Designing an antibody Fv against a NIPSNAP family protein from Oricola

This site on a NIPSNAP family protein from Oricola poses a problem of mixed chemistry. Its mostly helical surface carries acidic and basic side chains close together, interspersed with small nonpolar patches. A binder has to complement both charges while paying for any polar group it removes from water.

Target sequence: MLYEMRVYEHVEGCADKVRQRFIEEVVPRLPGHGIELLGVFTDADSGMLTYLTRYEDEEARDKAWASFGGDEGWKAAKAASEANGPLIAKQHKTVLKPLVPGLPNS

Starting Fv: VH: QVQLQQSGAELMKPGASVKISCKATGYPINYIYLAWVKQRPGHGLEWIGEILLIIGETNYNEKFKGKATFTADTSSNTAYMQLSSLTSEDSAVYYCARLSYASPERNYWGQGTTLTVSS VL: DIQMTQTTSSLSASLGDRVTISCRASQDIRNELNWYQQKPDGTVKLLIYYASKLQSGVPSRFSGSGSGTDYSLTISNLEQEDIATYFCQQFYRLPFTFGGGTKLEIK

Backbone model:
Amino acid sequence: MLYEMRVYEHVEGCADKVRQRFIEEVVPRLPGHGIELLGVFTDADSGMLTYLTRYEDEEARDKAWASFGGDEGWKAAKAASEANGPLIAKQHKTVLKPLVPGLPNS
Amino acid sequence: QVQLQQSGAELMKPGASVKISCKATGYPINYIYLAWVKQRPGHGLEWIGEILLIIGETNYNEKFKGKATFTADTSSNTAYMQLSSLTSEDSAVYYCARLSYASPERNYWGQGTTLTVSS
Amino acid sequence: DIQMTQTTSSLSASLGDRVTISCRASQDIRNELNWYQQKPDGTVKLLIYYASKLQSGVPSRFSGSGSGTDYSLTISNLEQEDIATYFCQQFYRLPFTFGGGTKLEIK
Repeated sequence: MLYEMRVYEHVEGCADKVRQRFIEEVVPRLPGHGIELLGVFTDADSGMLTYLTRYEDEEARDKAWASFGGDEGWKAAKAASEANGPLIAKQHKTVLKPLVPGLPNS
Repeated sequence: QVQLQQSGAELMKPGASVKISCKATGYPINYIYLAWVKQRPGHGLEWIGEILLIIGETNYNEKFKGKATFTADTSSNTAYMQLSSLTSEDSAVYYCARLSYASPERNYWGQGTTLTVSS
Repeated sequence: DIQMTQTTSSLSASLGDRVTISCRASQDIRNELNWYQQKPDGTVKLLIYYASKLQSGVPSRFSGSGSGTDYSLTISNLEQEDIATYFCQQFYRLPFTFGGGTKLEIK
């Protein structure tokens, strides 16, 4: 099993929009692309969106995100929500190894 | 295309409570901000508040705190708004609507529910 | 709260006319503004989102413009089915707020 943490640095003033788009447009689509979501959080100070995913292996992760990136519904939602410019300034992606058995499941 | 179907018109007496329903078809309500909007004759539209069920978030317009309470039932894909301690000022048409912060092109409105409060 | 003002509450026009409905925000809303059509039967439909983007299925005779605090909805070549009340709505900050509406009538 491969675990990955992603952190979105939002554009100034866009924290709520990043969170809303993730909940409305990303979360419901993830299972259809083979992406298992374990938890979704916001940083208590910065409001940065942070979430954990799990995959069989690195190849499964890469295929899953390529499949998600090609989703026509997602592409349309991204384009519409970014009519005034991008919502996310930077993404941080960190591959994780589980240390303690029984990590959170979503 | 997602549709929102609201319960029928209500005739109520002052002091009573009423519960208006909003059934979504074609999309799970747990992933959308479902808003409630009040329209009085000769007045504009007022946003009462919203619920986002998946994270348990409710946001009420300060004007309607204590008046309106939002709930939902995912098994029937139905949202509810309860209005308490009714007065003639509560007589209005009430809409449920999907009102998105980032993706407004997905916004949809129910057909409206007329509430009449009279003695 | 952000106040949305539509100074014209009622507007009369003839079929084929071009009409413009104005909406002013009490502060910069960064083009986070929707236009809605409310038919006489109470049905509400989104026409324009993000100030200028035409909603799918809405005729191209509808257009939106503006920025900052000043926004407009334009209807070209007015048709009978355009008899309705038109509302602007900001979604920049909670609580969401609406203009008072502009009722469009045919002469």

All structures and binding effects described here are computed predictions, and none has been measured. HC and LC mark the binder's heavy and light chains, and residues without either prefix belong to the target. Numbering runs sequentially along each chain and follows no antibody scheme. Each design is made from, and compared with, the best so far, called the incumbent.

1. In the HC Y33F variant, recognition of the target is predicted to be better. This CDR-H1 tyrosine hydrogen-bonds to R19 and rests against Q20. Phenylalanine gives up that bond, keeps a backbone hydrogen bond with E24, and lies against R19, Q20, I23 and E24. Neighbouring contacts shift too, including the loss of HC I55 against I23. The hydroxyl may cost more to bury than its bond repays. This design becomes the incumbent.

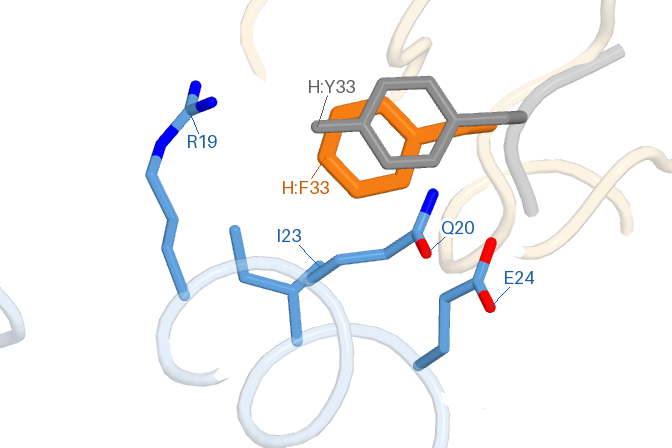
HC Y33F, with the old side chain in gray, the new one in orange, and target R19, Q20, I23 and E24 in blue. Each close-up shows one of several predicted models, with close polar atoms joined by dashes; the description keeps to bonds found in a majority of the models.

2. The HC L52N variant is modelled as a worse binder than the incumbent. Leucine in CDR-H2 makes a nonpolar contact with I23, which asparagine only grazes. An amide is probably a poor partner for that hydrocarbon side chain, and leucine stays.

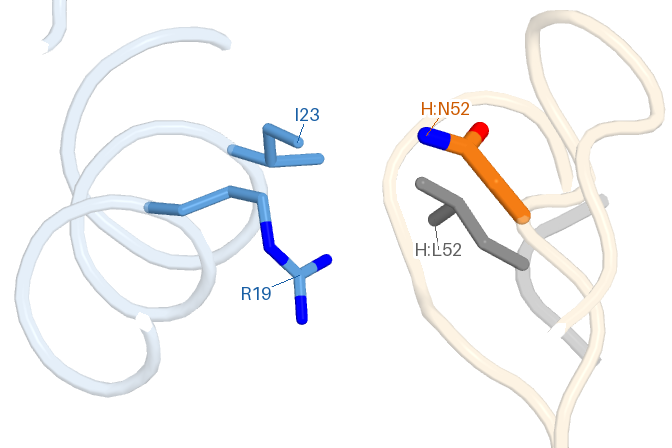
HC L52N with target R19 and I23.

3. Once LC R93I is in the sequence, affinity is expected to be about unchanged. The CDR-L3 arginine hydrogen-bonds to the G13 backbone but sits near the positive K17, whereas isoleucine makes no lasting contact. Losing a bond and relieving a repulsion may cancel out. The substitution is not kept.

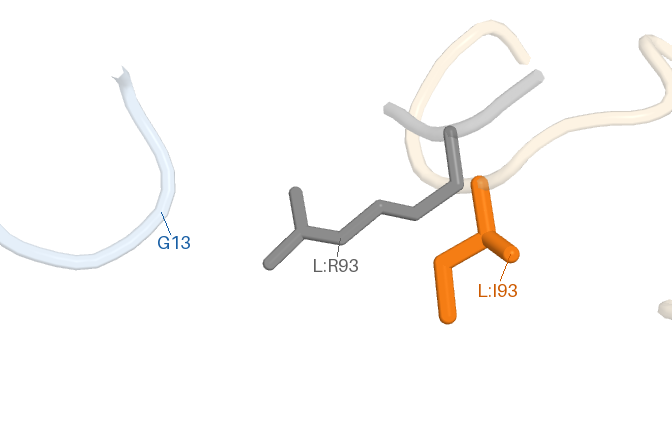
LC R93I with target G13.

4. If HC R98H + HC A102K + LC F91L is applied to the binder, predicted binding goes down sharply. In the incumbent, HC R98 forms a salt bridge with E24, HC A102 touches R21 and bonds to Q20 through its backbone, and LC F91 just brushes K17. The variant cannot be placed reliably on the target. A lost salt bridge or a lysine among basic residues could be responsible, but the three effects cannot be separated. All are discarded.

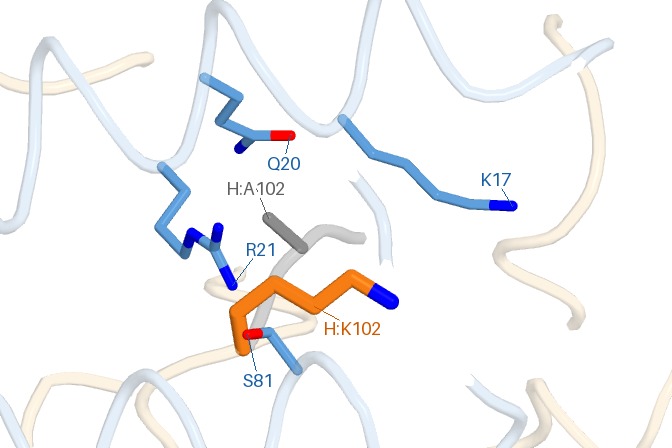
HC A102K with target K17, Q20, R21 and S81.

5. In the HC Y31V variant, modelled recognition is poorer. The CDR-H1 tyrosine covers V27 and P28, a nonpolar patch well suited to an aromatic ring. Valine may be too short to do the same, although the variant's binding geometry is too uncertain to confirm this. Tyrosine stays.

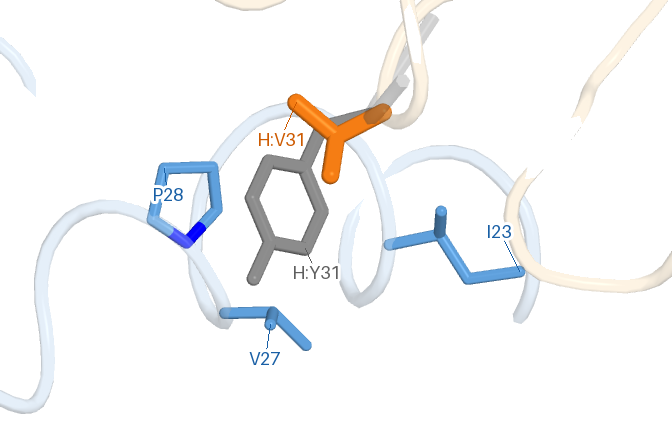
HC Y31V with target I23, V27 and P28.

6. The HC Y27I variant looks, by prediction, like neither a better nor a worse binder than the incumbent. This CDR-H1 tyrosine bonds to the E24 backbone in the starting model, but in the present comparison neither residue holds a stable contact. HC F33 also loses touch with I23, at no evident cost. The incumbent stands.

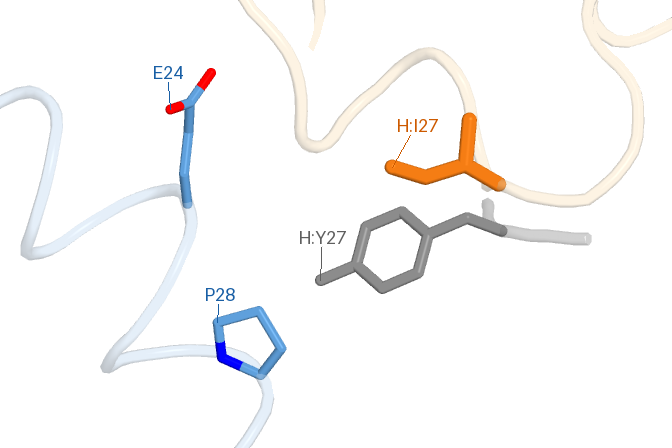
HC Y27I with target E24 and P28.

7. Once HC A102D is in the sequence, affinity is predicted to be lower. The CDR-H3 alanine sits against R21, with its backbone bonded to Q20. Aspartate might seem a natural partner for arginine, but no dependable pose emerges. Plausibly the space is too tight, or the acidic E24 and E25 are too near. Alanine is retained.

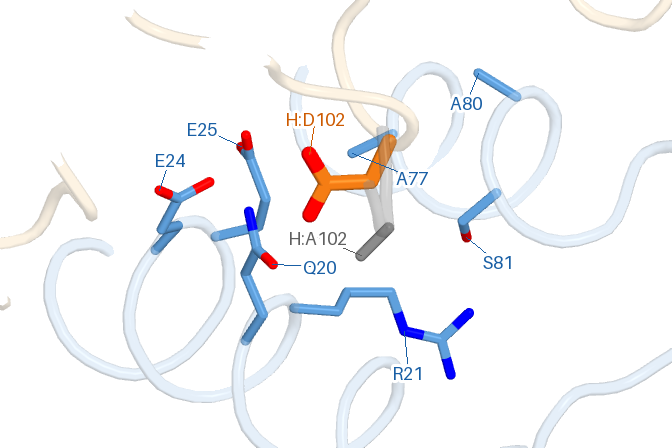
HC A102D with target Q20, R21, E24, E25, A77, A80 and S81.

8. If HC E105N is applied, computed binding goes up. Glutamate at this CDR-H3 position scarcely reaches A80, while asparagine settles against it. Alanine offers no charge to compensate a carboxylate, so a shorter, neutral side chain is probably easier to bring alongside. HC E105N joins HC Y33F in the incumbent.

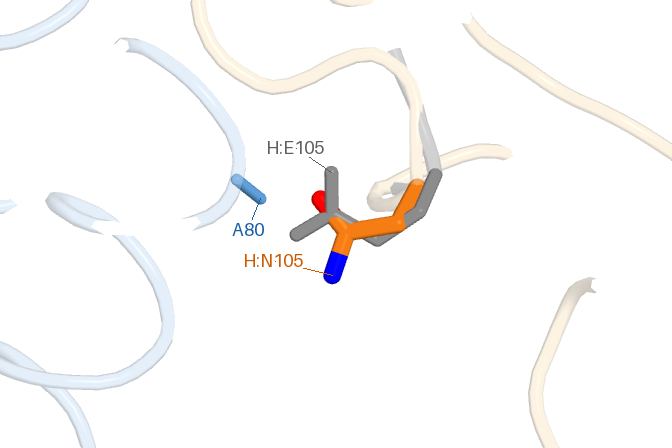
HC E105N with target A80.

9. In the HC Y27R variant, predicted recognition is intact but no better. The new incumbent again shows the tyrosine bonded to the E24 backbone, and arginine finds no persistent partner. That bond appears to contribute little. Arginine is not adopted.

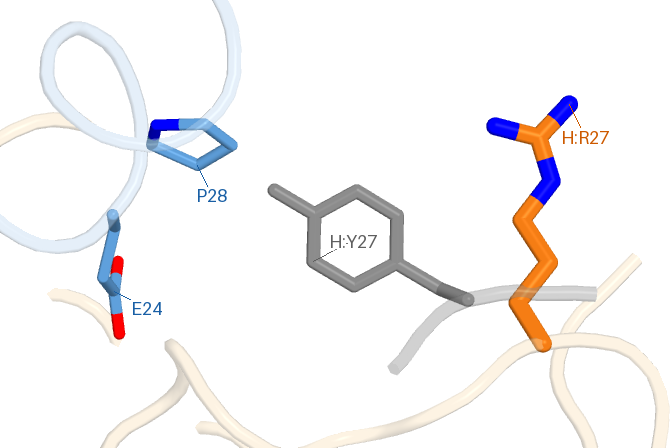
HC Y27R with target E24 and P28.

10. The LC Y50Q variant is predicted to be a worse binder than the incumbent. The CDR-L2 tyrosine bonds to the S81 backbone and lies across A83 and N84. Glutamine still touches A83 and bonds to N84 and the A80 backbone, while HC S103 gains a bond to E25. These polar contacts apparently fail to replace the ring's broad, rigid surface, so tyrosine stays.

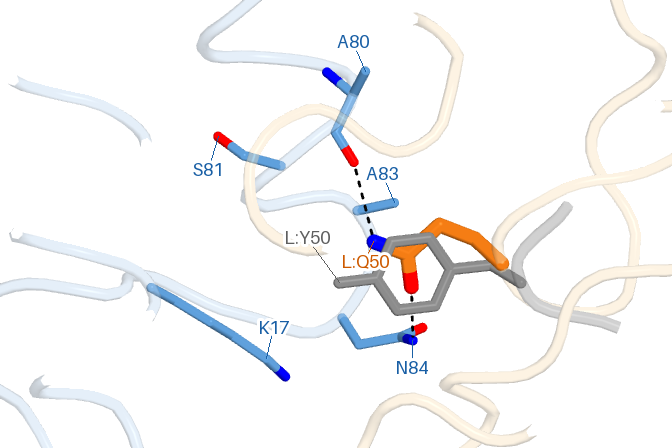
LC Y50Q with target K17, A80, S81, A83 and N84.

11. Once HC Y27V is in the sequence, computed affinity is essentially unchanged. Valine loses the bond to the E24 backbone and forms nothing durable in its place. With isoleucine, arginine and valine all tolerated, this position seems peripheral. The incumbent is kept.

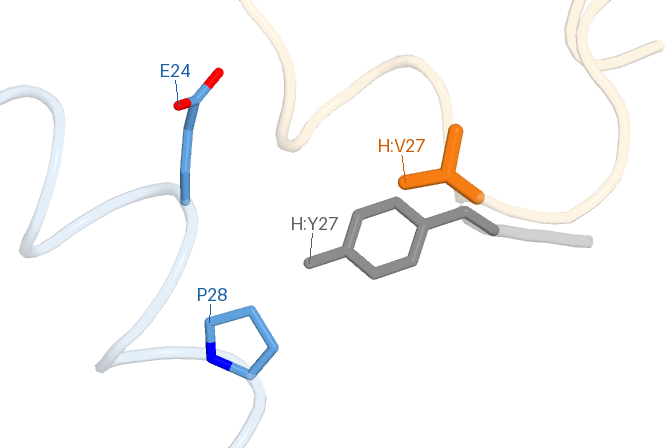
HC Y27V with target E24 and P28.

12. If HC S100H is applied, binding is expected to stay flat. The CDR-H3 serine hydrogen-bonds to E24, whereas histidine does not engage the target consistently. Elsewhere, HC F33 gains contact with R19 and LC Y50 with S81. Either those gains compensate or the serine's bond is worth little. Serine remains.

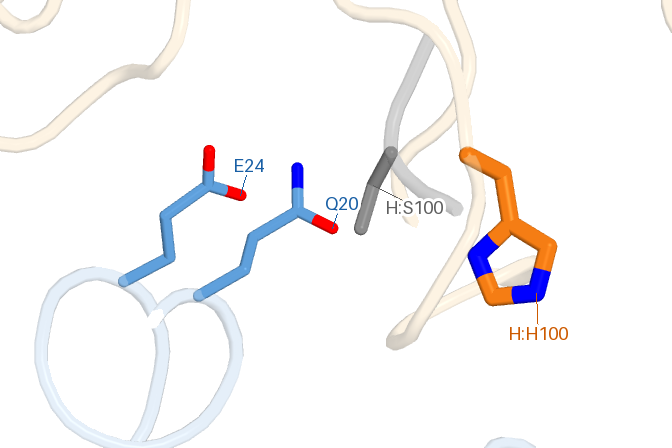
HC S100H with target Q20 and E24.

13. In the HC F33E + HC S100T + HC A102L variant, predicted recognition is far poorer. The incumbent has HC F33 against Q20 and E24, HC S100 bonded to E24, and HC A102 tucked among K17, Q20 and R21. The variant yields no trustworthy pose. An acid beside E24 and a bulky leucine in the alanine's space are both suspects, but neither is tested alone. The set is dropped.

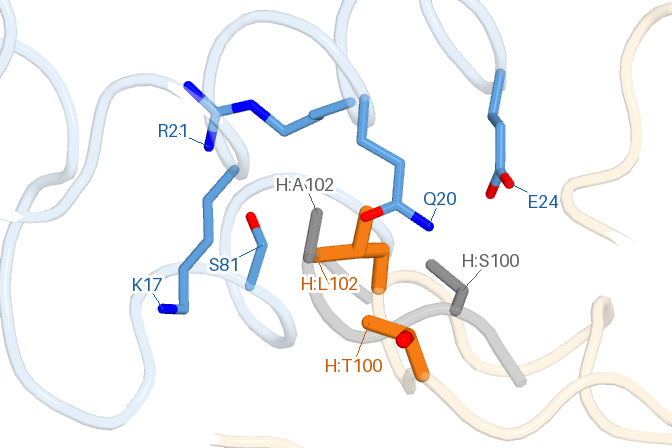
HC A102L + HC S100T with target K17, Q20, R21, E24 and S81.

14. The HC Y31Q variant looks like a worse binder in the models. Glutamine keeps the tyrosine's contact with P28 but loses V27. Together with the valine result, this suggests that the patch favors a ring wide enough to span both residues. Tyrosine is again retained.

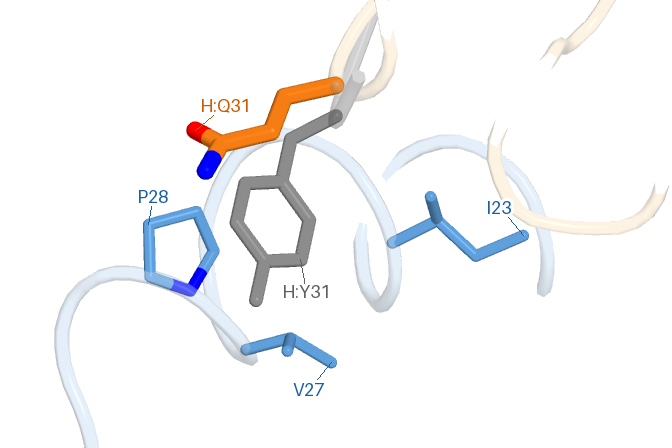
HC Y31Q with target I23, V27 and P28.

15. Once HC F33Y is in the sequence, expected affinity is lower. This reversal of design 1 restores the hydrogen bond to R19 and preserves the contacts with Q20 and E24, so the contacts alone do not explain the loss. Both directions of the exchange favor phenylalanine, consistent with a cost for stripping water from the hydroxyl. Phenylalanine stays.

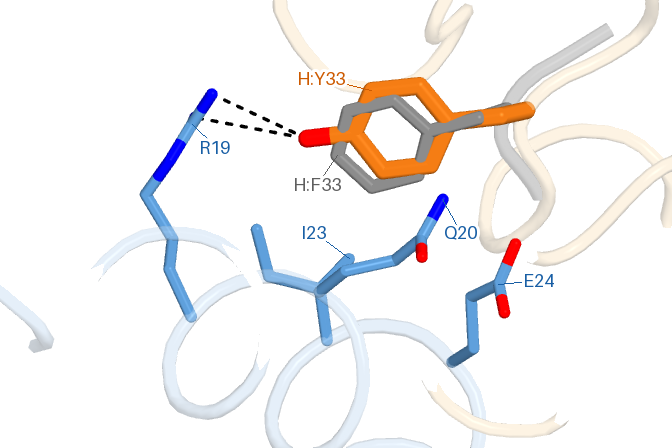
HC F33Y with target R19, Q20, I23 and E24.

16. If HC S103T is applied, predicted binding goes up. The CDR-H3 serine only skims E25, A77 and S81, whereas threonine fits against R21, A77 and S81. New hydrogen bonds also link HC R106 to the G73 backbone and LC Y50 to K17. The added methyl probably fills a small gap and may steady the loop. HC S103T is carried forward.

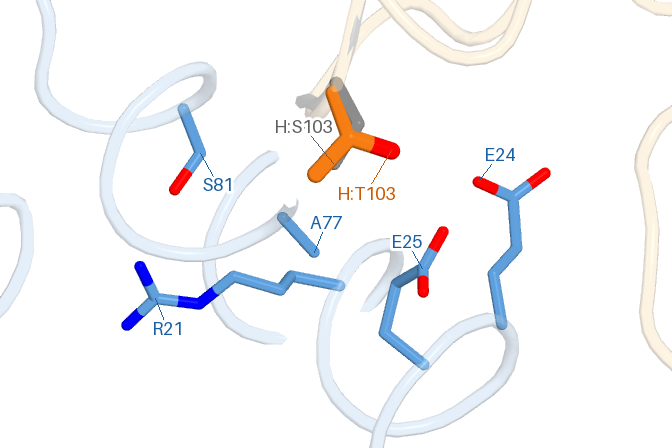
HC S103T with target R21, E24, E25, A77 and S81.

17. In the HC L52V + HC Y101R + LC E32D variant, modelled recognition is better. HC Y101 in CDR-H3 lies along D16, K17 and Q20. Arginine leaves K17, keeps the backbone bond to Q20 and adds a salt bridge with D16, although it approaches the positive R19. LC D32 in CDR-L1 preserves the salt bridge with K17. HC V52 largely withdraws from I23, but HC F33 and HC I55 now contact that residue. Backbone bonds from HC A102 to Q20 and from LC R30 to N84 are lost. The new salt bridge is a tempting explanation, but no substitution is isolated, and all three are kept as a set.

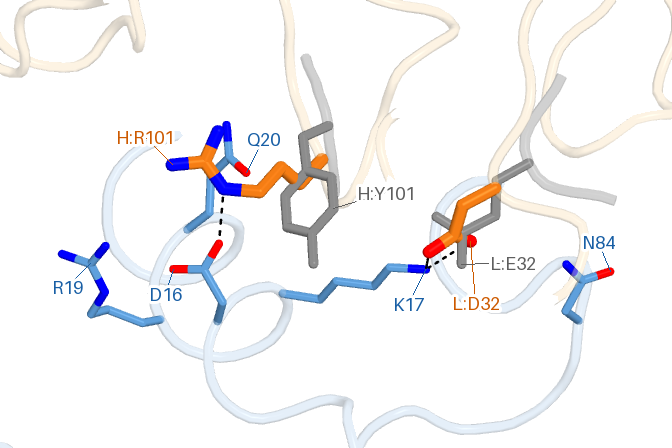
HC Y101R + LC E32D with target D16, K17, R19, Q20 and N84.

Design 17 is the best overall and is predicted to bind far better than the starting Fv. It carries HC Y33F + HC L52V + HC Y101R + HC S103T + HC E105N + LC E32D.

Final Fv: VH: QVQLQQSGAELMKPGASVKISCKATGYPINYIFLAWVKQRPGHGLEWIGEIVLIIGETNYNEKFKGKATFTADTSSNTAYMQLSSLTSEDSAVYYCARLSRATPNRNYWGQGTTLTVSS VL: DIQMTQTTSSLSASLGDRVTISCRASQDIRNDLNWYQQKPDGTVKLLIYYASKLQSGVPSRFSGSGSGTDYSLTISNLEQEDIATYFCQQFYRLPFTFGGGTKLEIK

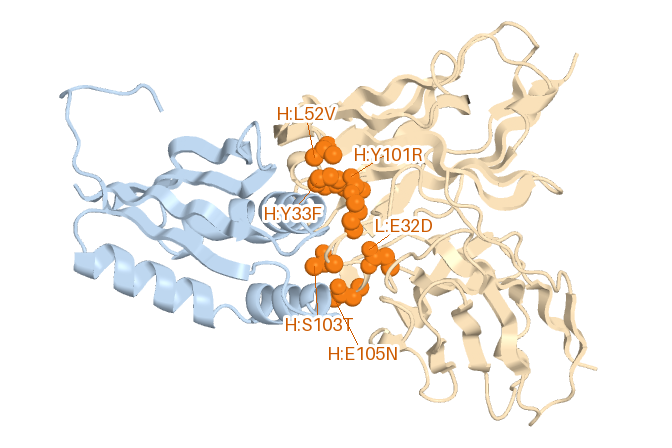
The final complex, with the target in pale blue, the binder in pale orange, and side chains that differ from the start as orange spheres.

The predictions favor aromatic rings at three places: HC Y31 over V27 and P28, HC F33 without a hydroxyl against Q20, I23 and E24, and LC Y50 beside S81 and A83. They also appear to favor nonpolar company for I23. In CDR-H3 they prefer compact, uncharged side chains where the loop meets the helices, with HC A102 against K17 and R21, HC T103 touching A77 and bonding to E25, and HC N105 against A80.

Around these contacts, the best model pairs opposite charges: HC E57 with R19, LC D32 with K17, HC R101 with D16, HC R98 with E24 and E25, and HC R106 with E25. The individual worth of these pairs is untested. HC Y27, HC S100 and LC R93 tolerate the replacements tried. The predictions argue against trading the three key rings for smaller side chains, placing an amide at HC position 52, or putting an acid, and possibly any bulky residue, at HC position 102. They also caution against choosing a substitution simply because it adds a hydrogen bond.